# Designing a minibinder for a Sphingomonadales DUF4440 domain-containing protein

The target is a DUF4440 domain-containing protein from Sphingomonadales.

Target sequence: MDQFIARIETLEHQLMRAWMVRDRKAMRGLLSRDFIFHLAGGKGAILDRPSWLDAASGRFKLEAYRFGDVYARQLGRTAVFVAPIALEMKMGPLEWTGEFRLTDVWQKGRVRRSWNLVERVLARPESDEDMPAAIRDLQLWR

Starting binder sequence: MELSKIEQIAKEKRERFLERWGYSDDDVASVKVEVDAKGNVFVDIKAKGSTAVYNVTADEAADVIAERRASRR

Folding the sequences together gives this model.
């Protein structure tokens, strides 16, 4: 279990670091051909692999990222990674910082047997004062 | 008295990390300046419950690489 988590965390950091230096080829090598990126909440956005690669290697300069506590689970040839993530970004003179809950779905190829990212969802965390206390107090990952 | 370039960069990113996310000095477990095989430079900060990675400018990366080469002599 710890070896699996470490493996997925390595891939996650490889992708984020490739984004930080705008290494399109490295990023493309980690993404599946049919990769989809989701920005959930608000207006939202859905980007396919070419569109995300254009943005990540171009206008959206990642200056820093921060992962919080990591959850990862392997389901056969599928891996799910969930973590709080903070992004510090530049777009021209505009600097902004966002906090999200990241959900990534990786899939191991049947032929190549390498892990590639198939889905990435960035969702803004929200406070929900109406949520029942029993649900808020659940600690399913302990 | 004078910090090396590597130490200056590490200090700057550490201070930005603490200010941005509200961590205290005691929360930080390590600050490492890393150079990968392609010559990219990153600052890795580990704190309780998190890992942060910062980019550097091209000038900062050149300073880090030069300082490390000088140190190996």
């Amino acid at each position: 279990m710890d070896q699996f988590i470490a493996r997925i965390e390595t891939l996650e950091h490889q992708l984020m670091r490739a984004w930080m230096v705008r290494d399109r080829k490295a990023m493309r090598g980690l993404l599946s051909r049919d990769f989809i990126f989701h920005l959930a909440g608000g207006k939202g956005a859905i980007l396919d692999r070419p569109s995300w690669l254009d943005a990540a290697s171009g206008r959206f300069k990642l200056e820093a990222y921060r992962f919080g506590d990591v959850y990862a689970r392997q389901l056969g040839r599928t891996a799910v990674f969930v973590a709080p993530i903070a992004l510090e970004m530049k777009m021209g003179p505009l600097e902004w910082t966002g906090e999200f809950r990241l959900t990534d779905v990786w899939q191991k190829g049947r032929v190549r047997r390498s892990w590639n990212l198939v889905e990435r969802v960035l969702a803004r965390p929200e406070s929900d004062e109406d949520m029942p206390a029993a649900i808020r107090d659940l600690q399913l990952w302990r | 008295m004078e910090l090396s370039k590597i130490e200056q960069i590490a200090k700057e990113k550490r201070e930005r990390f603490l200010e941005r996310w509200g961590y205290s000095d005691d929360d930080v477990a390590s600050v490492k300046v890393e150079v990968d095989a392609k010559g990219n430079v990153f600052v890795d900060i580990k704190a309780k419950g998190s890992t942060a990675v910062y980019n550097v400018t091209a000038d900062e990366a050149a300073d880090v690489i030069a300082e490390r080469r000088a140190s190996r002599r």

All structures and effects on binding here are computed predictions, and none has been tested by experiment.

## Variant 1

Q: What does changing binder aspartate 44 to arginine, in strand 2, do to the starting design?

A: It is expected to enhance affinity, and this variant becomes the reference. Asp44 forms a salt bridge with target Arg17, whereas Arg44 puts two positive charges close together. Binder Arg20 also loses its hydrogen bond to target Thr97. These contacts do not explain the gain.

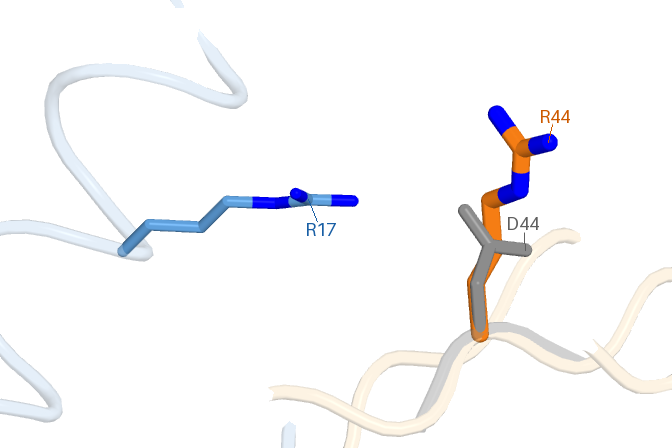
Aspartate 44 to arginine beside target Arg17, with the old side chain gray, the new one orange and target residues blue. Throughout, dashed lines are the polar contacts of just the one model drawn; a bond that most other predictions lack is treated as absent in the text.

## Variant 2

Q: How does swapping binder alanine 52 to valine, in strand 3, compare with the reference?

A: Predicted affinity falls sharply, so Ala52 stays. Alanine rests against target Arg66, but with valine the binder has no reliable placement. Valine branches right beside the backbone, which may crowd this spot.

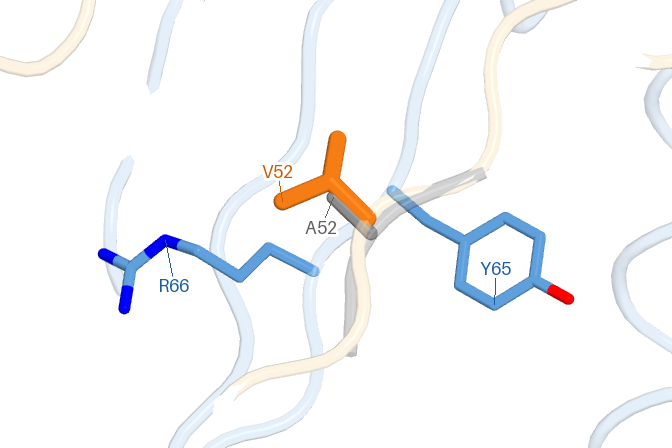
Alanine 52 to valine, with target Tyr65 and Arg66.

## Variant 3

Q: What follows from swapping binder arginine 16 to methionine, glycine 49 to asparagine and serine 50 to leucine?

A: A predicted loss, and the reference stands. In helix 1, Met16 gives up the salt bridge to target Glu88. Loop residue Asn49 gains a hydrogen bond to target Asp69, and Leu50 in strand 3 touches target Arg66 as serine does. The lost charge pair may matter, but no swap is tested alone.

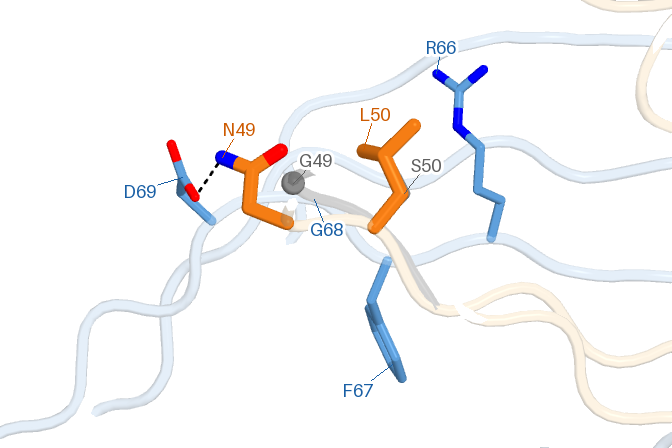
Serine 50 to leucine and glycine 49 to asparagine, with target Arg66, Phe67, Gly68 and Asp69.

## Variant 4

Q: What happens on changing binder tryptophan 21 to methionine, serine 50 to lysine and valine 53 to serine?

A: The set is expected to reduce affinity greatly and is dropped. No dependable complex emerges. In the reference, Trp21 in helix 1 covers target Arg66, Ala86, Glu88 and Glu99, while Val53 in strand 3 meets target Arg17, Met20 and Tyr65. Both replacements offer less nonpolar surface, and Lys50 could repel target Arg66, so any of them may contribute.

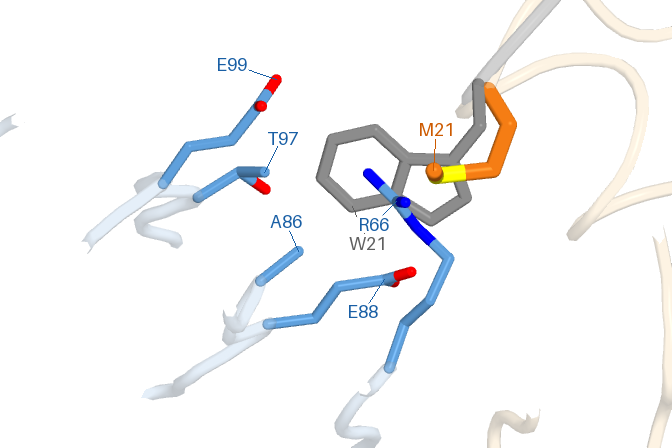
Tryptophan 21 to methionine, overlaid on the reference pose, with target Arg66, Ala86, Glu88 and Glu99.

## Variant 5

Q: What is the effect of binder threonine 51 to glutamine, in strand 3?

A: Predicted affinity falls, and Thr51 is kept. Threonine sits against target His13 and forms a backbone hydrogen bond with target Phe67. Glutamine loses both and only grazes the target strand. Threonine's preference for strands probably helps hold the pairing.

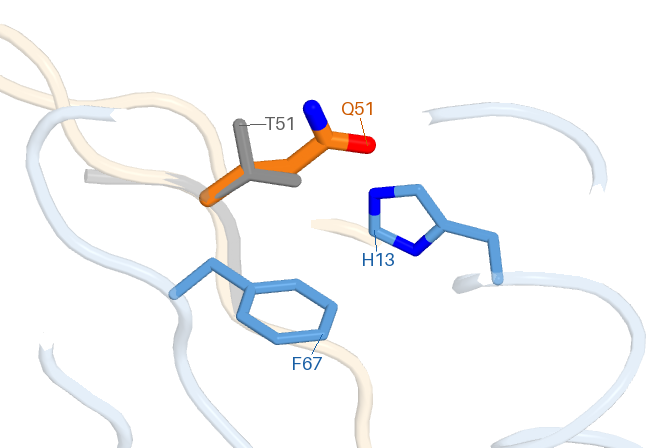
Threonine 51 to glutamine, with target His13 and Phe67.

## Variant 6

Q: How does the binder fare with arginine 20 to serine, phenylalanine 42 to arginine and asparagine 55 to tyrosine?

A: The result is a large predicted loss, leaving the reference unchanged. The binder's placement becomes uncertain. The swaps remove a salt bridge from helix 1 to target Glu88, a strand 2 ring lying over target Arg17, Met20 and Val21, and a loop amide bonded to the backbone of target Met20. Their shares cannot be separated here.

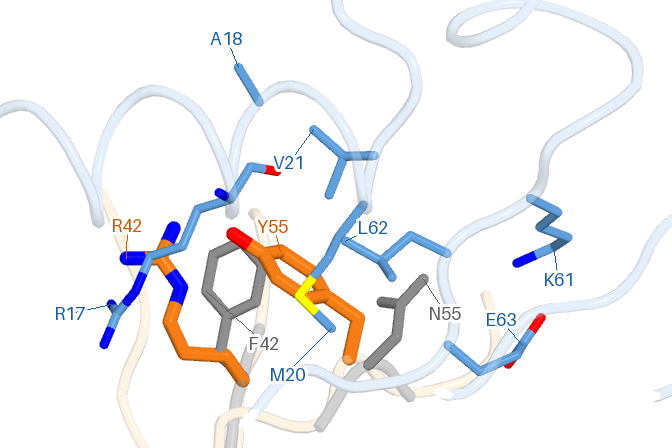
Asparagine 55 to tyrosine and phenylalanine 42 to arginine, overlaid on the reference pose, with target Arg17, Met20, Val21 and Glu63.

## Variant 7

Q: What comes of binder arginine 16 to lysine, arginine 20 to serine and tyrosine 54 to lysine?

A: Predicted affinity drops steeply, and none is retained. In the reference, both arginines form salt bridges with target Glu88, while Tyr54 in strand 3 hydrogen-bonds to it and leans on target Ala64. Disturbing them together may be why the variant finds no trustworthy binding position.

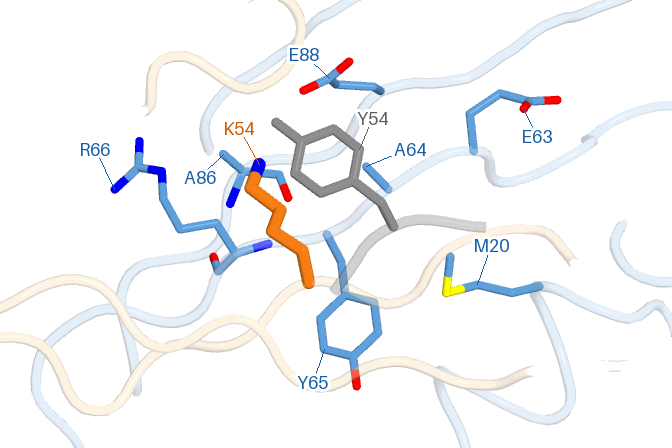
Tyrosine 54 to lysine, overlaid on the reference pose, with target Ala64, Arg66 and Glu88.

## Variant 8

Q: What does binder tyrosine 54 to histidine do on its own?

A: It is expected to reduce affinity greatly, so tyrosine remains. His54 still touches target Ala64, but the binder shifts, and the hydrogen bonds from binder positions 54 and 21 to target Glu88 disappear. The smaller, more polar ring may seat the binder less well.

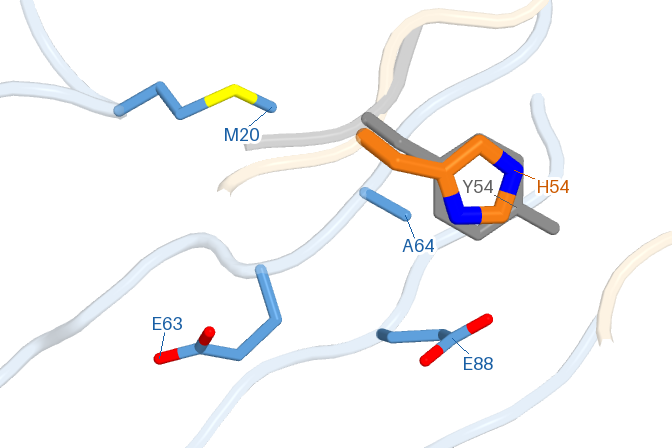
Tyrosine 54 to histidine, with target Met20, Glu63, Ala64 and Glu88.

## Variant 9

Q: What is expected from binder tryptophan 21 to phenylalanine, serine 50 to leucine and alanine 52 to glutamine?

A: A large predicted loss, so the reference holds. All the original residues touch target Arg66, and the variant has no credible docked structure. Phenylalanine lacks tryptophan's breadth and ring NH, while the other swaps add bulk. Reshaping this whole patch may be too much, though no single cause is isolated.

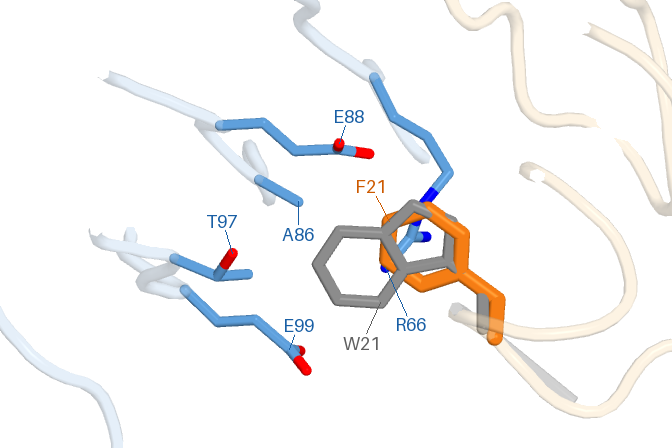
Tryptophan 21 to phenylalanine, overlaid on the reference pose, with target Arg66, Ala86, Glu88 and Glu99.

## Variant 10

Q: In binder helix 1, what do phenylalanine 17 to tyrosine, arginine 20 to lysine and tyrosine 23 to proline do?

A: Predicted affinity rises, and this variant, still carrying Arg44, becomes the reference. Tyr17 only brushes target Arg66, and Pro23 makes no lasting contact. Lys20 gives up the salt bridge to target Glu88, and binder Trp21 and Tyr54 lose their hydrogen bonds to it. However, binder Asp25 gains a salt bridge with target Arg66, which may outweigh those losses.

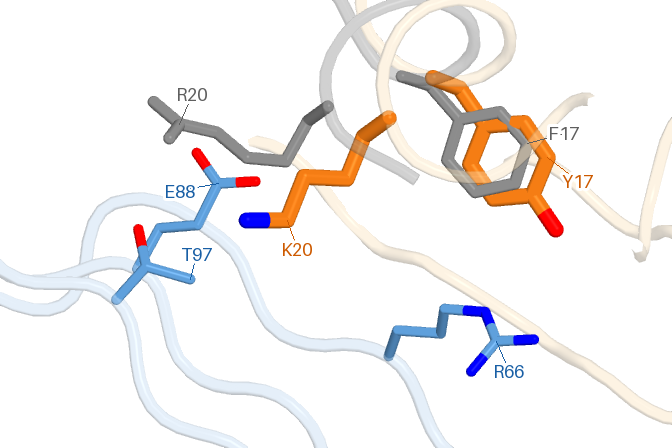
Arginine 20 to lysine and phenylalanine 17 to tyrosine, with target Arg66, Glu88 and Thr97.

## Variant 11

Q: How does binder phenylalanine 42 to arginine, alone, compare with the new reference?

A: It brings a large predicted loss and is set aside. Arg42 abandons target Met20 and Val21 and places a like charge near target Arg17. The binder moves, and its Glu34 loses a salt bridge to that arginine. A charged side chain seems ill suited to this largely nonpolar patch.

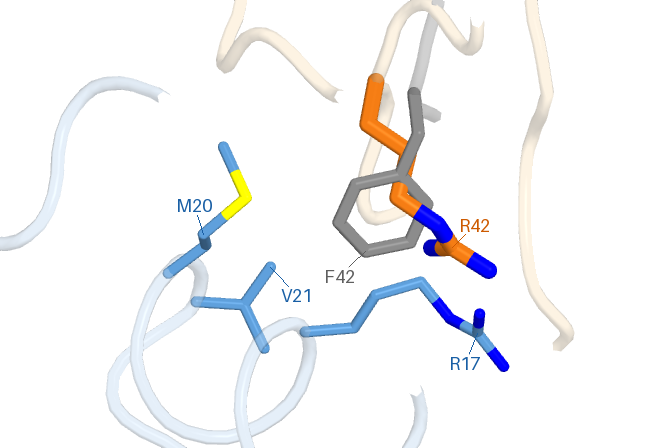
Phenylalanine 42 to arginine, with target Arg17, Met20 and Val21.

## Variant 12

Q: What happens with binder aspartate 25 to glutamine, in the loop after helix 1?

A: Predicted affinity falls a long way, so Asp25 stays. Its salt bridge with target Arg66 gives way to a glancing contact, and binder Thr51 leaves target His13. Binder Tyr17 moves against target Arg66, apparently without compensating. This suggests that the negative charge matters.

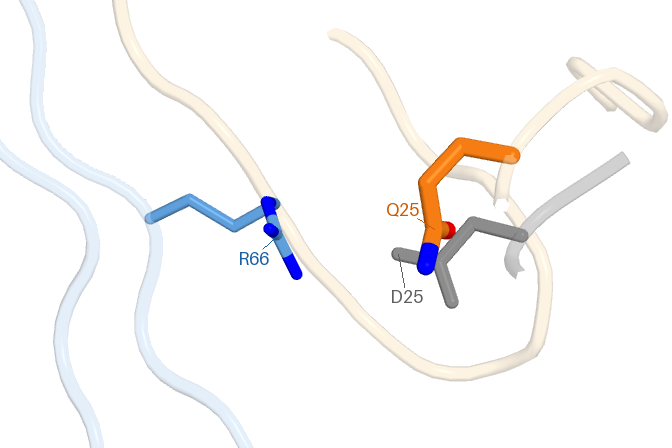
Aspartate 25 to glutamine, with target Arg66.

## Variant 13

Q: What does returning binder tyrosine 17 to phenylalanine do?

A: The swap is expected to reduce affinity greatly, and Tyr17 is kept. Either ring only skims target Arg66. Yet without the hydroxyl, binder Asp25 loses its salt bridge to that arginine, and binder Gly49 loses its backbone hydrogen bond to target Asp69. Tyrosine may act indirectly by positioning its neighbors.

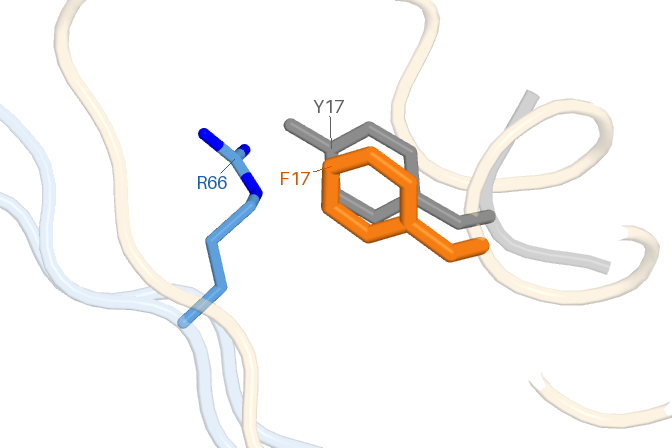
Tyrosine 17 to phenylalanine, with target Arg66.

## Variant 14

Q: What follows from binder asparagine 55 to phenylalanine, just past strand 3?

A: A predicted loss, so Asn55 remains. Phenylalanine keeps the backbone bond to target Glu63 and contacts target Met20 and Val21, but it cannot reproduce the amide's hydrogen bond to the Met20 backbone. That bond appears to be worth more than added nonpolar contact.

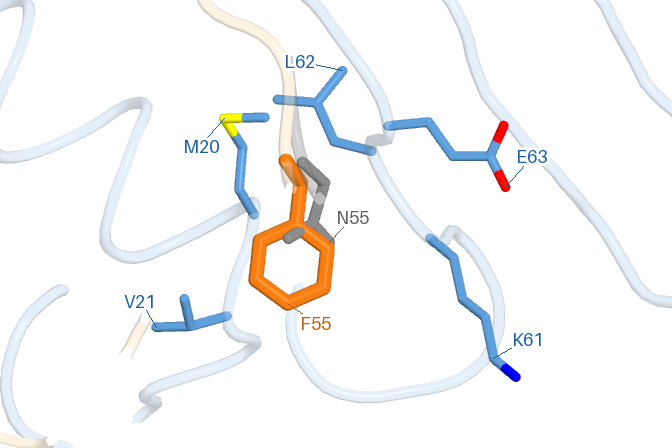
Asparagine 55 to phenylalanine, with target Met20, Val21 and Glu63.

## Variant 15

Q: How does the binder respond to tyrosine 17 to methionine, phenylalanine 42 to glutamate and tyrosine 54 to glutamine?

A: Predicted affinity falls heavily, and the reference is unchanged. The complex cannot be modeled with confidence. The variant removes the rings beside target Arg66, Met20 and Ala64. Each position is sensitive in a single swap, so all may contribute.

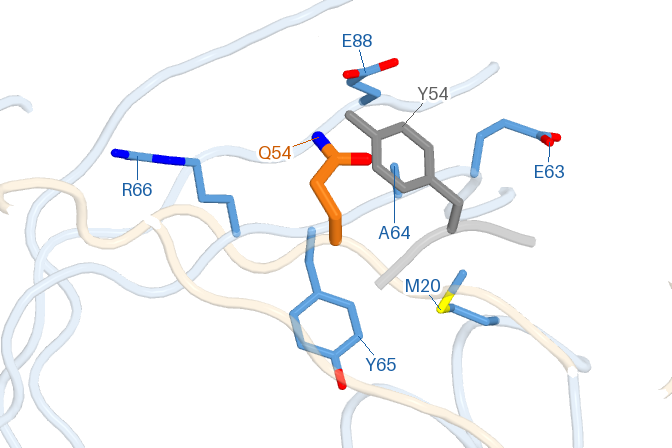
Tyrosine 54 to glutamine, overlaid on the reference pose, with target Met20, Ala64 and Glu88.

## Variant 16

Q: What is the effect of binder valine 53 to lysine, in strand 3?

A: A large predicted loss keeps Val53 in place. Valine nestles among target Arg17, Met20 and Tyr65 and pairs with the Tyr65 backbone. With lysine, no convincing binding arrangement appears. A long, positive side chain probably fits poorly in this enclosed spot beside an arginine.

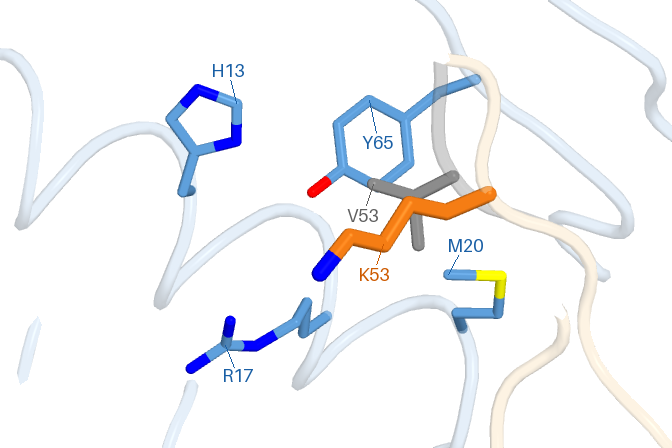
Valine 53 to lysine, with target His13, Arg17, Met20 and Tyr65.

## Variant 17

Q: What do binder lysine 20 to arginine, glycine 49 to phenylalanine and alanine 52 to glutamine do together?

A: Predicted affinity is essentially unchanged, and the reference stays. Arg20 restores the salt bridge to target Glu88, and Phe49 rests on target Asp69 while keeping the backbone bond. Gln52 hydrogen-bonds to the target Tyr65 backbone, and binder Ser50 to target Arg66. The added contacts bring no clear benefit, but position 52 can evidently accommodate a longer side chain here.

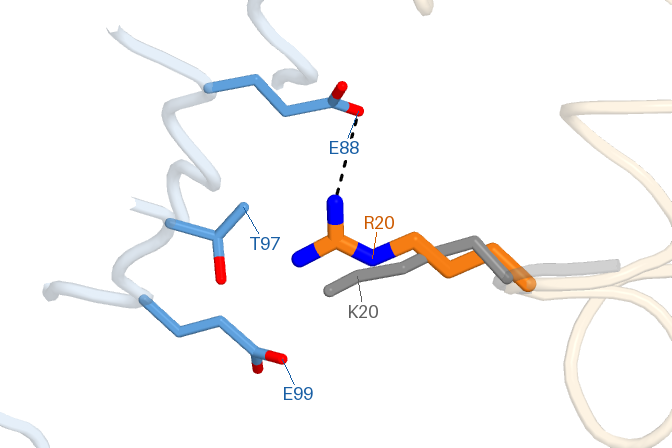
Lysine 20 to arginine, with target Glu88, Thr97 and Glu99.

## Variant 18

Q: What results from binder tyrosine 17 to phenylalanine, serine 50 to methionine and asparagine 55 to tyrosine?

A: The set is expected to reduce affinity greatly and is not adopted. Phe17 and Met50 both touch target Arg66, but its salt bridge with binder Asp25 disappears, as with Phe17 alone. Tyr55 reaches target Val21 but loses the hydrogen bond to the target Met20 backbone. The pattern echoes variants 13 and 14.

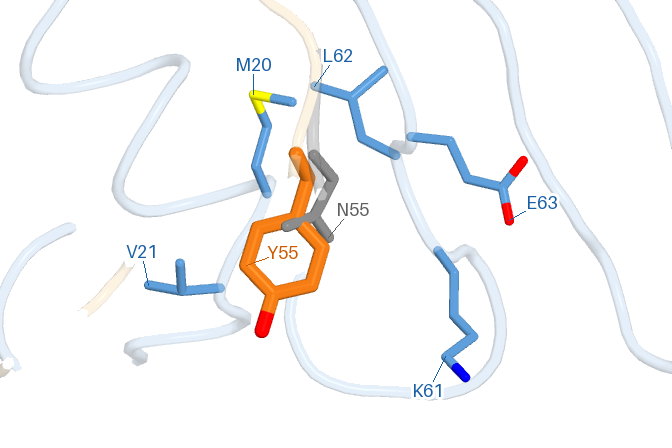
Asparagine 55 to tyrosine, with target Met20, Val21 and Glu63.

## Variant 19

Q: What happens with binder lysine 38 to asparagine, phenylalanine 42 to tryptophan and alanine 52 to valine?

A: Predicted affinity drops sharply, and the reference stands. Loop residue Asn38 forfeits the salt bridge to target Asp23, and Trp42 loses contact with target Met20. Binder Glu34 and Asn55 lose their bonds to target Arg17 and Met20, respectively. Val52 still touches target Arg66 but is costly alone in variant 2, so the other swaps' roles remain unclear.

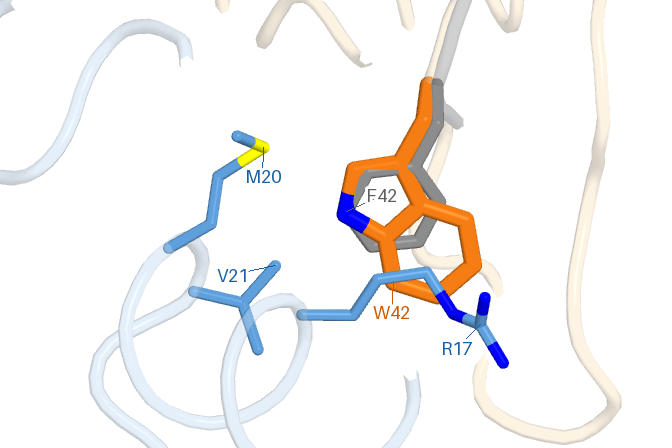
Phenylalanine 42 to tryptophan, with target Arg17, Met20 and Val21.

## What this target wants from a binder

The best design is variant 10, which combines aspartate 44 to arginine, phenylalanine 17 to tyrosine, arginine 20 to lysine and tyrosine 23 to proline. Its interface is confidently modeled, and it is expected to bind more tightly than the start.

Final binder sequence: MELSKIEQIAKEKRERYLEKWGPSDDDVASVKVEVDAKGNVFVRIKAKGSTAVYNVTADEAADVIAERRASRR

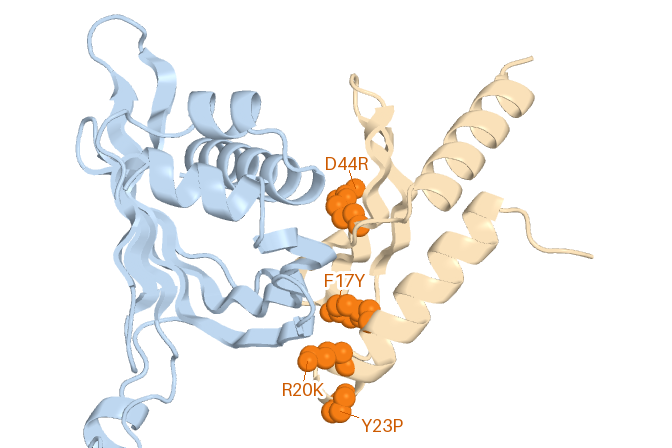
The final complex, with the target pale blue, the binder pale orange and side chains that differ from the start as orange spheres.

The predictions favor a binder strand that pairs with the target's backbone from Glu63 to Asp69. Along it, they prefer strand-forming Thr51, compact nonpolar Val53, aromatic Tyr54 and the Asn55 amide, which reaches the target Met20 backbone. Binder Phe42 supplies a nonpolar ring over target Met20 and Val21.

At target Arg66, they favor a negative charge from binder Asp25, apparently supported by Tyr17. Binder Trp21 also covers this area, while binder Arg16, Glu34 and Lys38 pair with target Glu88, Arg17 and Asp23, respectively, though none of these binder residues is changed alone. Arginine is preferred to aspartate at binder position 44 for reasons the contacts leave open.

The models argue against positive charge at binder positions 42 and 53, valine at 52, glutamine at 25 or 51, histidine at 54, phenylalanine at 17 and aromatic rings at 55. Extra contacts alone do not ensure a predicted gain.